Interface mutations in a minibinder designed against ribosomal protein S18-alanine N-acetyltransferase

The target was ribosomal protein S18-alanine N-acetyltransferase from Lapidilactobacillus, with the sequence: MKYPYLFTLAGHDYYLRPLVAGDLDQVLVVERELYAGMLPWSRWVFLNEINHQSQRLYWGLFTPDDQLIGYIGCWLKFRESHITNLAIAKDWQGRGLGRFLMKKMIVVAQAHQCQIVTLEARTDNLPALNLYHQLGFIDQKVRVNYYDYDHSDAVSMCLSLNKK

The starting design was an 85-residue minibinder with the sequence: MTRAERFMALAREAVREGGADISDAEIDEFLRQILRAMGGRYLKFAPGVEPSDDPLDYDAYSEEVLAFMLDLVRDFVALRRAEAR

In silico complex, binder last:
Amino acid sequence: MKYPYLFTLAGHDYYLRPLVAGDLDQVLVVERELYAGMLPWSRWVFLNEINHQSQRLYWGLFTPDDQLIGYIGCWLKFRESHITNLAIAKDWQGRGLGRFLMKKMIVVAQAHQCQIVTLEARTDNLPALNLYHQLGFIDQKVRVNYYDYDHSDAVSMCLSLNKK
Amino acid sequence: MTRAERFMALAREAVREGGADISDAEIDEFLRQILRAMGGRYLKFAPGVEPSDDPLDYDAYSEEVLAFMLDLVRDFVALRRAEAR
């Protein structure tokens, strides 16, 4: 994929590019906004993931004014894509951006010869669960007290990429 | 000394040698999040040991995985040092 990846959705322009260490402050602003001031990932985890290009991919979603408004990340290993993050800043939600990012990452997983895409989602995040079900993800397992920051539960989900 | 105790001793030594101010809890948090991001199906367990859902069950992992995790601690030390100035 050629970066920046420019696109238009519902009359608004955006671009995607790989996250770099300089984006981290804006990433953490979005994280704190979405998680009531908490950080599911420390800055050190993000920095490690962003600074290592092998077997992982982290995209930032930006407005033309270079405002970071979302991000998505995954690991790509052994024919699996594990989605680690999907975030859209609060004021930018409800516009199909999360669906767009997920579809782009699924295309990347297919291009890397992955057989499955996997993720965890909060059991109380109904909009995300509905999106993932619409994309064909199937529930695998409930993980009790999964998230350290608030002890909330997760559901592990899987999407098969097998061609028929 | 258990394999877990030996691993944590080596991790603390790596932190000390790197001159970083990193607590045991910070090591655990960093490793838990990275190991979860990788997806646990790629982590080899010690021979005869049942798979564990706890990313920090250090006794459960093969020596190869423990060596990899020690490299992650060294990466953390390097990141912390680069920002500490």
């Amino acid at each position: 994929m050629k970066y920046p990846y420019l696109f238009t959705l519902a009359g608004h322009d955006y671009y995607l590019r790989p996250l770099v260490a300089g984006d981290l402050d804006q990433v953490l602003v979005v994280e704190r906004e979405l998680y009531a001031g908490m950080l599911p990932w420390s800055r050190w985890v993000f920095l490690n993931e962003i600074n290592h290009q092998s077997q992982r991919l982290y995209w930032g979603l930006f407005t033309p004014d270079d405002q970071l408004i979302g991000y998505i990340g995954c690991w790509l290993k052994f024919r699996e894509s594990h989605i680690t993050n999907l975030a859209i800043a609060k004021d930018w939600q409800g516009r199909g951006l999360g669906r767009f990012l997920m579809k782009k990452m699924i295309v990347v997983a297919q291009a890397h010869q992955c057989q499955i895409v996997t993720l965890e989602a909060r059991t109380d995040n109904l909009p995300a669960l509905n999106l993932y079900h619409q994309l064909g993800f199937i529930d695998q397992k409930v993980r009790v007290n999964y998230y350290d920051y608030d002890h909330s539960d997760a559901v592990s989900m899987c999407l098969s990429l097998n061609k028929k | 000394m258990t394999r877990a105790e030996r691993f944590m001793a080596l991790a603390r030594e790596a932190v000390r040698e790197g001159g970083a101010d990193i607590s045991d809890a910070e090591i655990d948090e960093f490793l838990r999040q990275i190991l979860r991001a990788m997806g646990g199906r790629y982590l080899k367990f010690a021979p005869g040991v049942e798979p564990s859902d706890d990313p920090l069950d250090y006794d459960a992992y093969s020596e190869e995985v423990l060596a990899f995790m020690l490299d992650l601690v060294r990466d953390f030390v390097a990141l912390r040092r680069a920002e500490a100035r």

The site on the target included a helix bearing Arg43, Trp44, Val45, Leu47 and Asn48, strands bearing Trp75, Phe78, Glu80 and Lys141, and loops around Trp41 and Asp148. The binder met it with helices 2 and 3 and residues in the loops between them. All structures and effects on binding were computed rather than measured, each effect reflecting how a predicted interface was rated. Every variant was made from, and compared with, the best design up to that point, called the parent.

The first variant changed binder Phe30 to His, Asp75 to Gln and Arg80 to Glu, which sharply reduced predicted binding. In the parent, Phe30 lay against target Trp44, Val45 and Asn48, Arg80 also rested on that tryptophan, and Asp75 only grazed the target. The variant could not be placed reliably. Poorer nonpolar cover of the target helix was a plausible cause, but no mutation could be singled out.

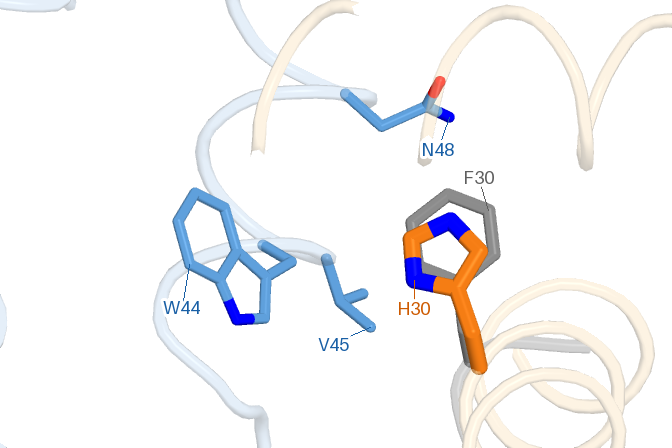
Binder Phe30 to His beside target Trp44, Val45 and Asn48, with the old side chain gray, the new one orange and target residues blue. The close-ups each come from a single predicted structure, whose polar contacts are dashed; the description keeps to bonds found in a majority of the models.

A binder carrying Gln33 to Leu, Arg36 to Ala and Glu83 to Leu fell far short of the parent in modelled binding. Gln33 had contacted target Trp41 and Val45, Arg36 had hydrogen-bonded to the backbone of target Tyr146, and Glu83 had formed a salt bridge with target Arg43. No dependable complex emerged, perhaps because nonpolar side chains could not replace the polar links.

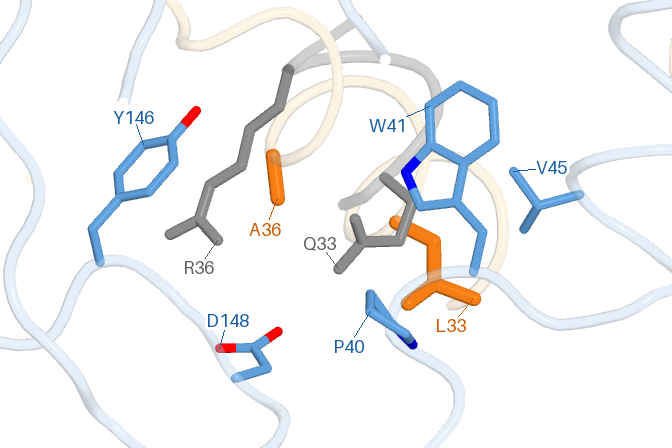
Binder Gln33 to Leu and Arg36 to Ala near target Trp41, Val45 and Tyr146.

Benchmarked against the parent, the variant with Arg32 to Glu, Gly39 to Asn and Arg80 to Ile ranked far lower for predicted binding. Its position on the target was uncertain. Arg32 had paired with target Asp148, which a glutamate might repel, although altering the loop glycine near target His82 or the contact with target Trp44 could also have contributed.

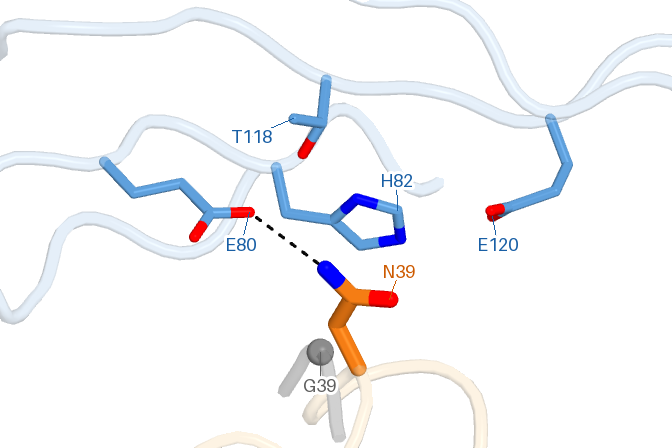
Binder Gly39 to Asn near target Glu80, His82 and Thr118.

With Phe76 to Ile alone, engagement with the target was predicted to weaken. Both side chains reached target Trp44 from helix 3, but the smaller, branched isoleucine probably matched the flat indole less well than an aromatic ring did. Elsewhere, binder Asp75 gained contact with target His52, while binder Ile34 lost contact with target Asn48.

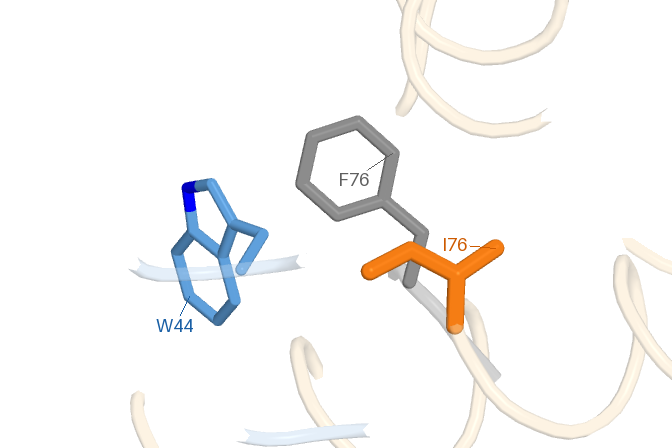
Binder Phe76 to Ile against target Trp44.

Carrying Asp53 to Glu, the binder was expected to bind about as well as the parent. The longer loop residue kept its negative charge and its salt bridge with target Lys141. Hydrogen bonds gained along helix 2, alongside a lost contact with target Glu49, brought no clear advantage, and the starting design remained the parent.

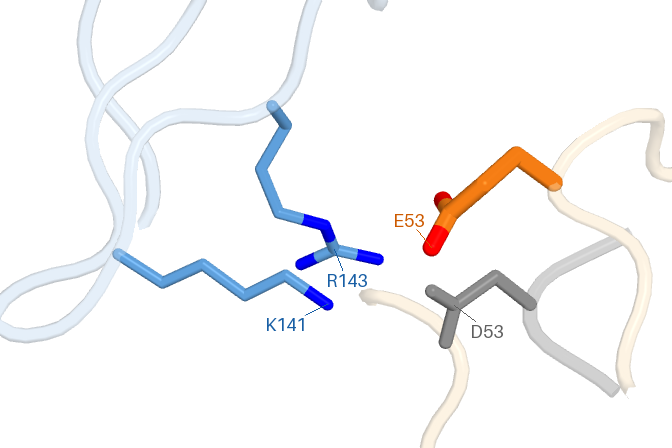
Binder Asp53 to Glu beside target Lys141 and Arg143.

Together, Glu29 to Val, Asp75 to Asn and Arg80 to Tyr greatly boosted predicted binding. Glu29, on helix 2, had made no consistent contact, whereas Val29 touched target Asp148, which also gained a hydrogen bond from binder Gln33. Tyr80 took over the contact with target Trp44, and Asn75 stayed peripheral. Removing a negative charge near the target aspartate and setting a ring against the tryptophan may both have helped, but their effects were not separated. All three mutations were carried forward.

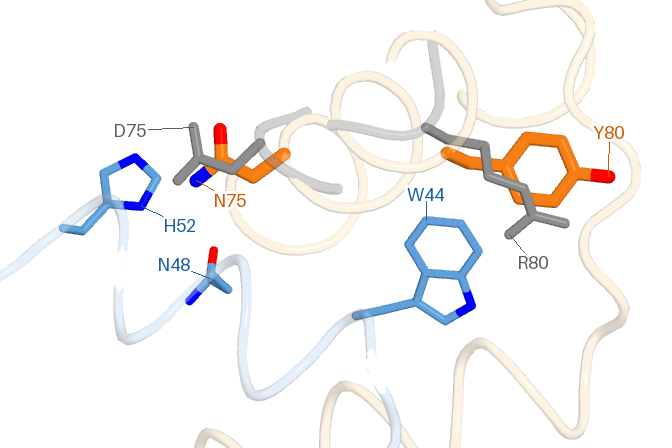
Binder Asp75 to Asn and Arg80 to Tyr near target Trp44, Asn48 and His52.

The binder with Val29 to His outperformed this new parent in computed binding. Where valine had merely touched target Asp148, histidine hydrogen-bonded to it and to the backbone of target Pro40 and Ser42. An imidazole can both donate and accept hydrogen bonds, which probably suited these polar loop groups. Although binder Gln33, Ile34 and Ala37 gave up some contact, this variant became the parent.

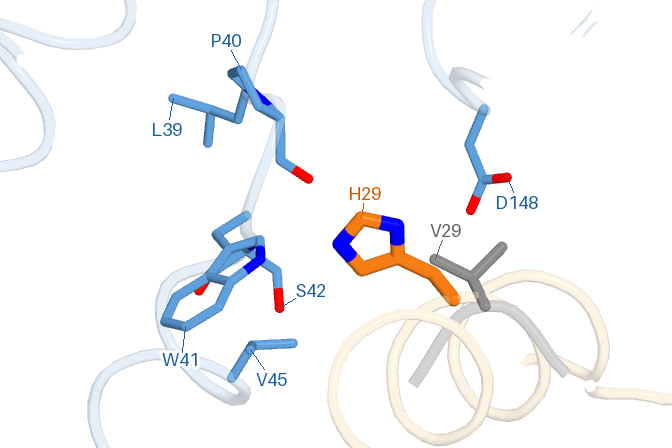
Binder Val29 to His among target Pro40, Ser42 and Asp148.

Compared with that parent, the Tyr42 to Phe variant ranked far lower for predicted binding. The tyrosine, in a binder loop, had lain against target Phe78 and Glu80 and hydrogen-bonded to the latter. Phenylalanine also reached target Trp75, Lys77 and His82, but lacked the hydroxyl and its bond. The wider contact apparently did not compensate, though the hydrogen bonds of binder His29 and Gln33 were rearranged too.

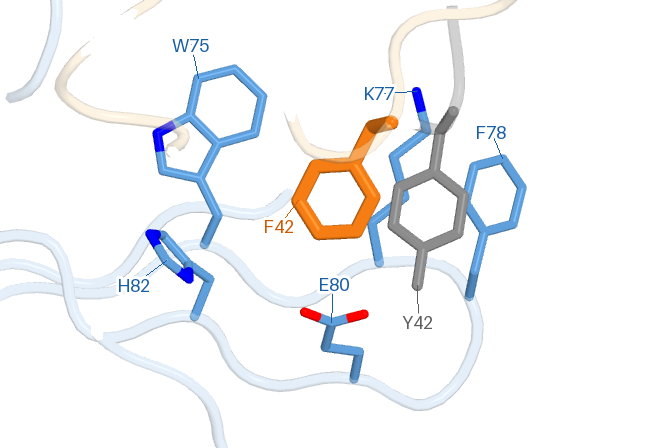
Binder Tyr42 to Phe against target Trp75, Lys77, Phe78, Glu80 and His82.

With His29 to Phe, Phe30 to Tyr and Met38 to Leu, modelled engagement fell steeply. No trustworthy arrangement was obtained. Phenylalanine could not reproduce the side-chain hydrogen bonds of His29, but adding a hydroxyl near target Val45 or reshaping the side chain against target Trp75 might have mattered as much.

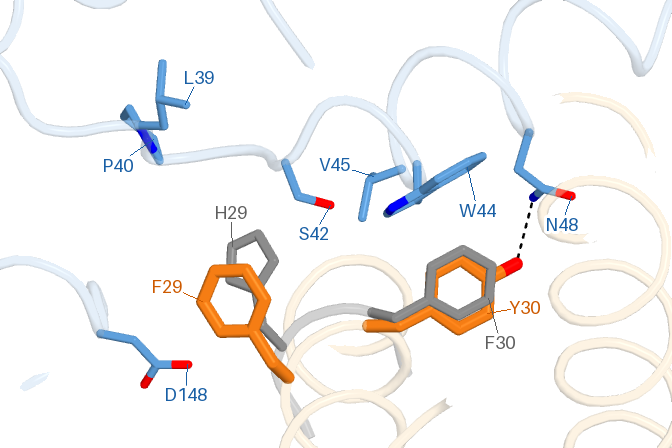
Binder His29 to Phe and Phe30 to Tyr near target Ser42, Trp44, Val45 and Asp148.

Carrying His29 to Glu, which restored the starting residue, the design was predicted to be a weaker binder than the parent. Glutamate only brushed target Pro40 and Asp148 and made none of the histidine's hydrogen bonds, possibly because the two carboxylates repelled each other. Binder Ile34 and Ala37 regained contact with target Val45 and Trp41, respectively, without making up the difference.

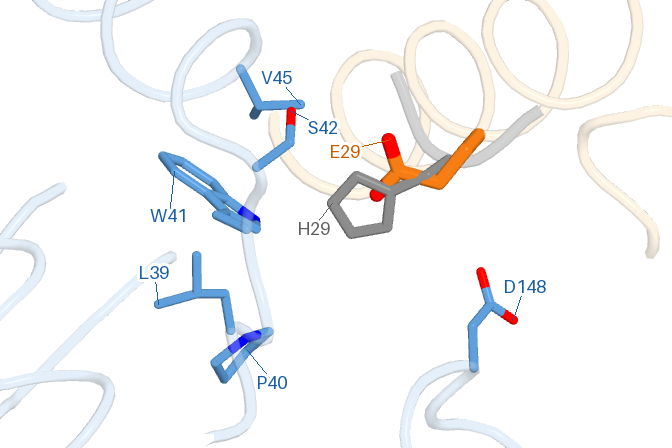
Binder His29 to Glu near target Pro40, Ser42 and Asp148.

The combined effect of Met38 to Glu, Phe76 to Leu and Leu79 to Ile was a large drop in computed binding. In the parent, Met38 touched target Trp75, Phe76 touched target Trp44, and Leu79 spanned target Trp44, Leu47 and Asn48. The variant had no well-defined placement. Putting a charge at one hydrophobic patch while reshaping the cover of another may have disrupted both.

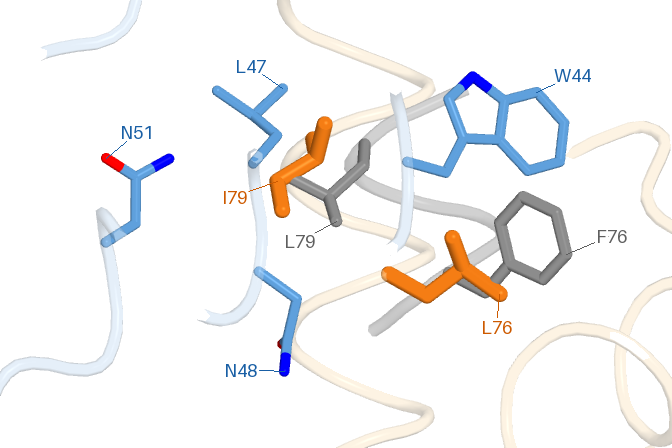
Binder Leu79 to Ile and Phe76 to Leu beside target Trp44, Leu47 and Asn48.

A binder bearing Arg36 to Lys, Asp53 to Glu and Phe76 to Ile underperformed the parent by a wide margin in predicted binding. Yet Lys36 kept the hydrogen bond to target Tyr146, Glu53 kept the salt bridges with target Lys141 and Arg143, and Ile76 still met target Trp44. Ile76 had been unfavorable alone in the earlier parent, but the contacts did not explain the size of this loss.

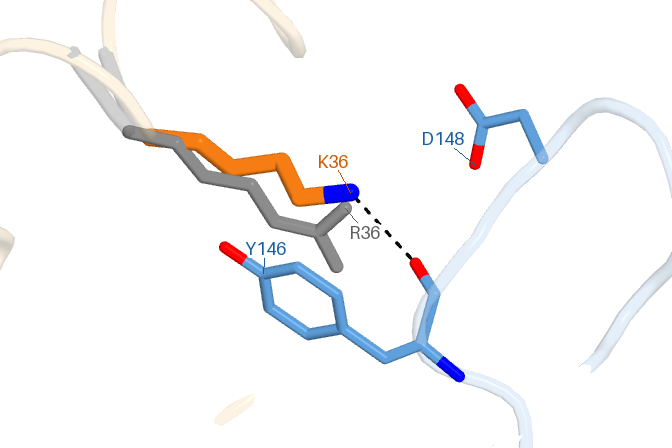
Binder Arg36 to Lys beside target Tyr146 and Asp148.

Set against the parent, the Phe76 to Asn variant ranked much lower for modelled binding. Asn76 still touched target Trp44 and added hydrogen bonds to it and to target Asn48, while binder Ile22 and Glu26 also reached the target. However, binder Leu79 lost contact with target Leu47 and Asn48. A small amide seemed a poor substitute for the ring, even with the extra polar bonds.

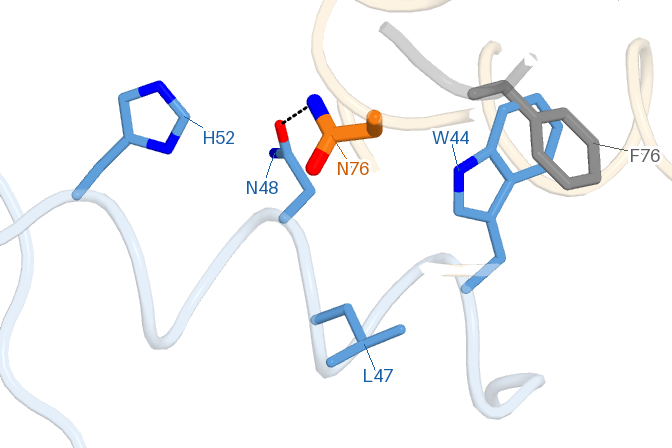
Binder Phe76 to Asn near target Trp44, Leu47 and Asn48.

With Arg32 to Glu, Met38 to Leu and Tyr42 to Asp, engagement was expected to fade drastically. The complex could not be modelled with confidence. Arg32 had paired with target Asp148 and Tyr42 had bonded to target Glu80, so each new carboxylate probably faced a like charge. The contribution of Leu38, at the position that had met target Trp75, remained unknown.

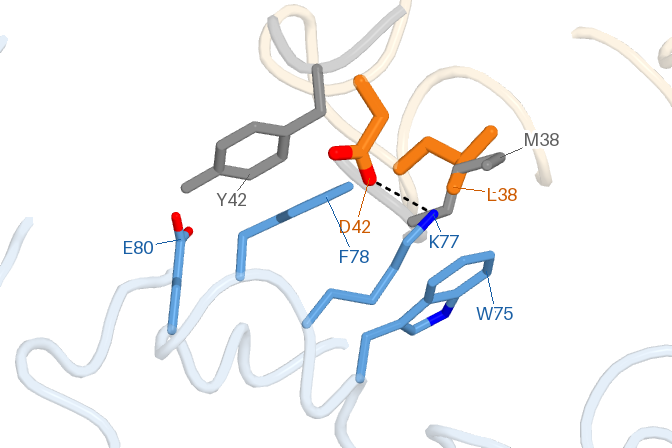
Binder Tyr42 to Asp and Met38 to Leu near target Trp75, Phe78 and Glu80.

Carrying Ala37 to Thr, Asp53 to Thr and Glu83 to Gln, the design was computed to be a much weaker binder than the parent. Ala37 had made only glancing contact, whereas Thr37 fitted against target Trp41, Trp75 and Thr84 and hydrogen-bonded to the first. The neutral residues at 53 and 83, however, gave up salt bridges with target Lys141, Arg143 and Arg43, and binder His29 and Gln33 lost their bonds to target Asp148. These losses presumably outweighed the gains.

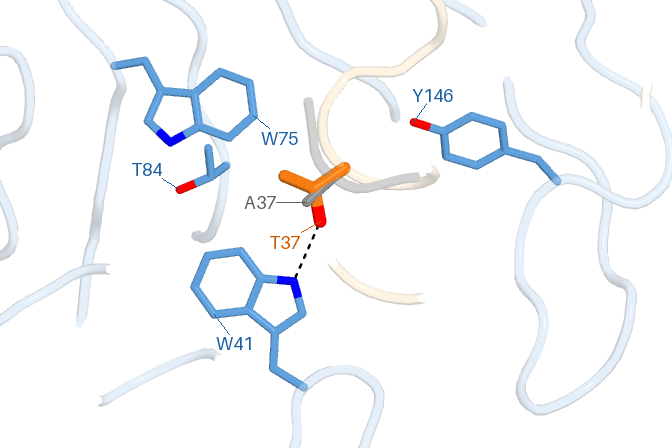
Binder Ala37 to Thr among target Trp41, Trp75 and Thr84, with the parent laid onto the variant's pose.

The net result of Arg32 to Lys, Ala37 to Thr and Leu79 to Ile was a severe reduction in predicted binding. Lys32 preserved the salt bridge with target Asp148, Ile79 kept the leucine's partners, and Thr37 again bonded to target Trp41. As in the preceding variant, binder His29 and Gln33 lost hydrogen bonds to the target loops. The shared threonine may have shifted helix 2, but it was never tested alone.

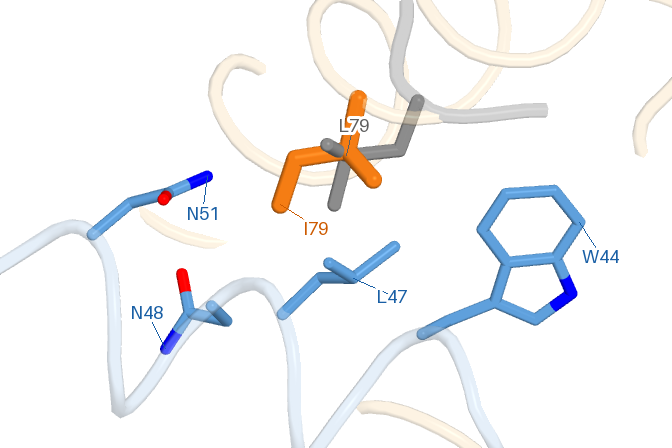
Binder Leu79 to Ile against target Trp44, Leu47 and Asn48.

The best design overall was the Val29 to His variant, which differed from the start by Glu29 to His, Asp75 to Asn and Arg80 to Tyr. Its interface was modelled with confidence, and its predicted binding was far better than that of the starting design. Its sequence was: MTRAERFMALAREAVREGGADISDAEIDHFLRQILRAMGGRYLKFAPGVEPSDDPLDYDAYSEEVLAFMLDLVRNFVALYRAEAR

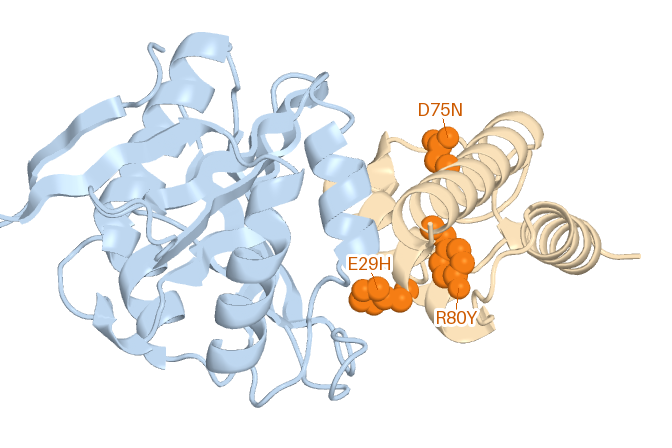
The final complex, with the target pale blue, the binder pale orange and the side chains that differ from the start as orange spheres.

Overall, the predictions favored a binder that surrounded target Trp44 with aromatic and nonpolar side chains, here Phe30, Phe76, Leu79 and Tyr80. The evidence was clearest at binder position 76, where both isoleucine and asparagine fared worse than phenylalanine. They also favored specific hydrogen bonds. At binder position 29, histidine linked target Pro40, Ser42 and Asp148 and surpassed valine and glutamate, and at position 42, tyrosine bonded to target Glu80 and far surpassed phenylalanine.

The favored design also matched charges, pairing binder Arg32 and Arg41 with target Asp148 and Glu80, binder Asp53 with target Lys141 and Arg143, and binder Glu83 with target Arg43. Binder Gln33, Arg36 and Met38 covered target Trp41, Tyr146 and Trp75, respectively. Of these positions only 53 was tested alone, and there either acid served in the starting design. The predictions argued against placing acids opposite the target's acids, removing salt bridges and, more tentatively, enlarging binder Ala37, although most of that evidence came from combined mutations. New contacts were a poor guide to predicted binding when they came at the cost of the ring at position 76 or the hydrogen bonds of His29 and Tyr42.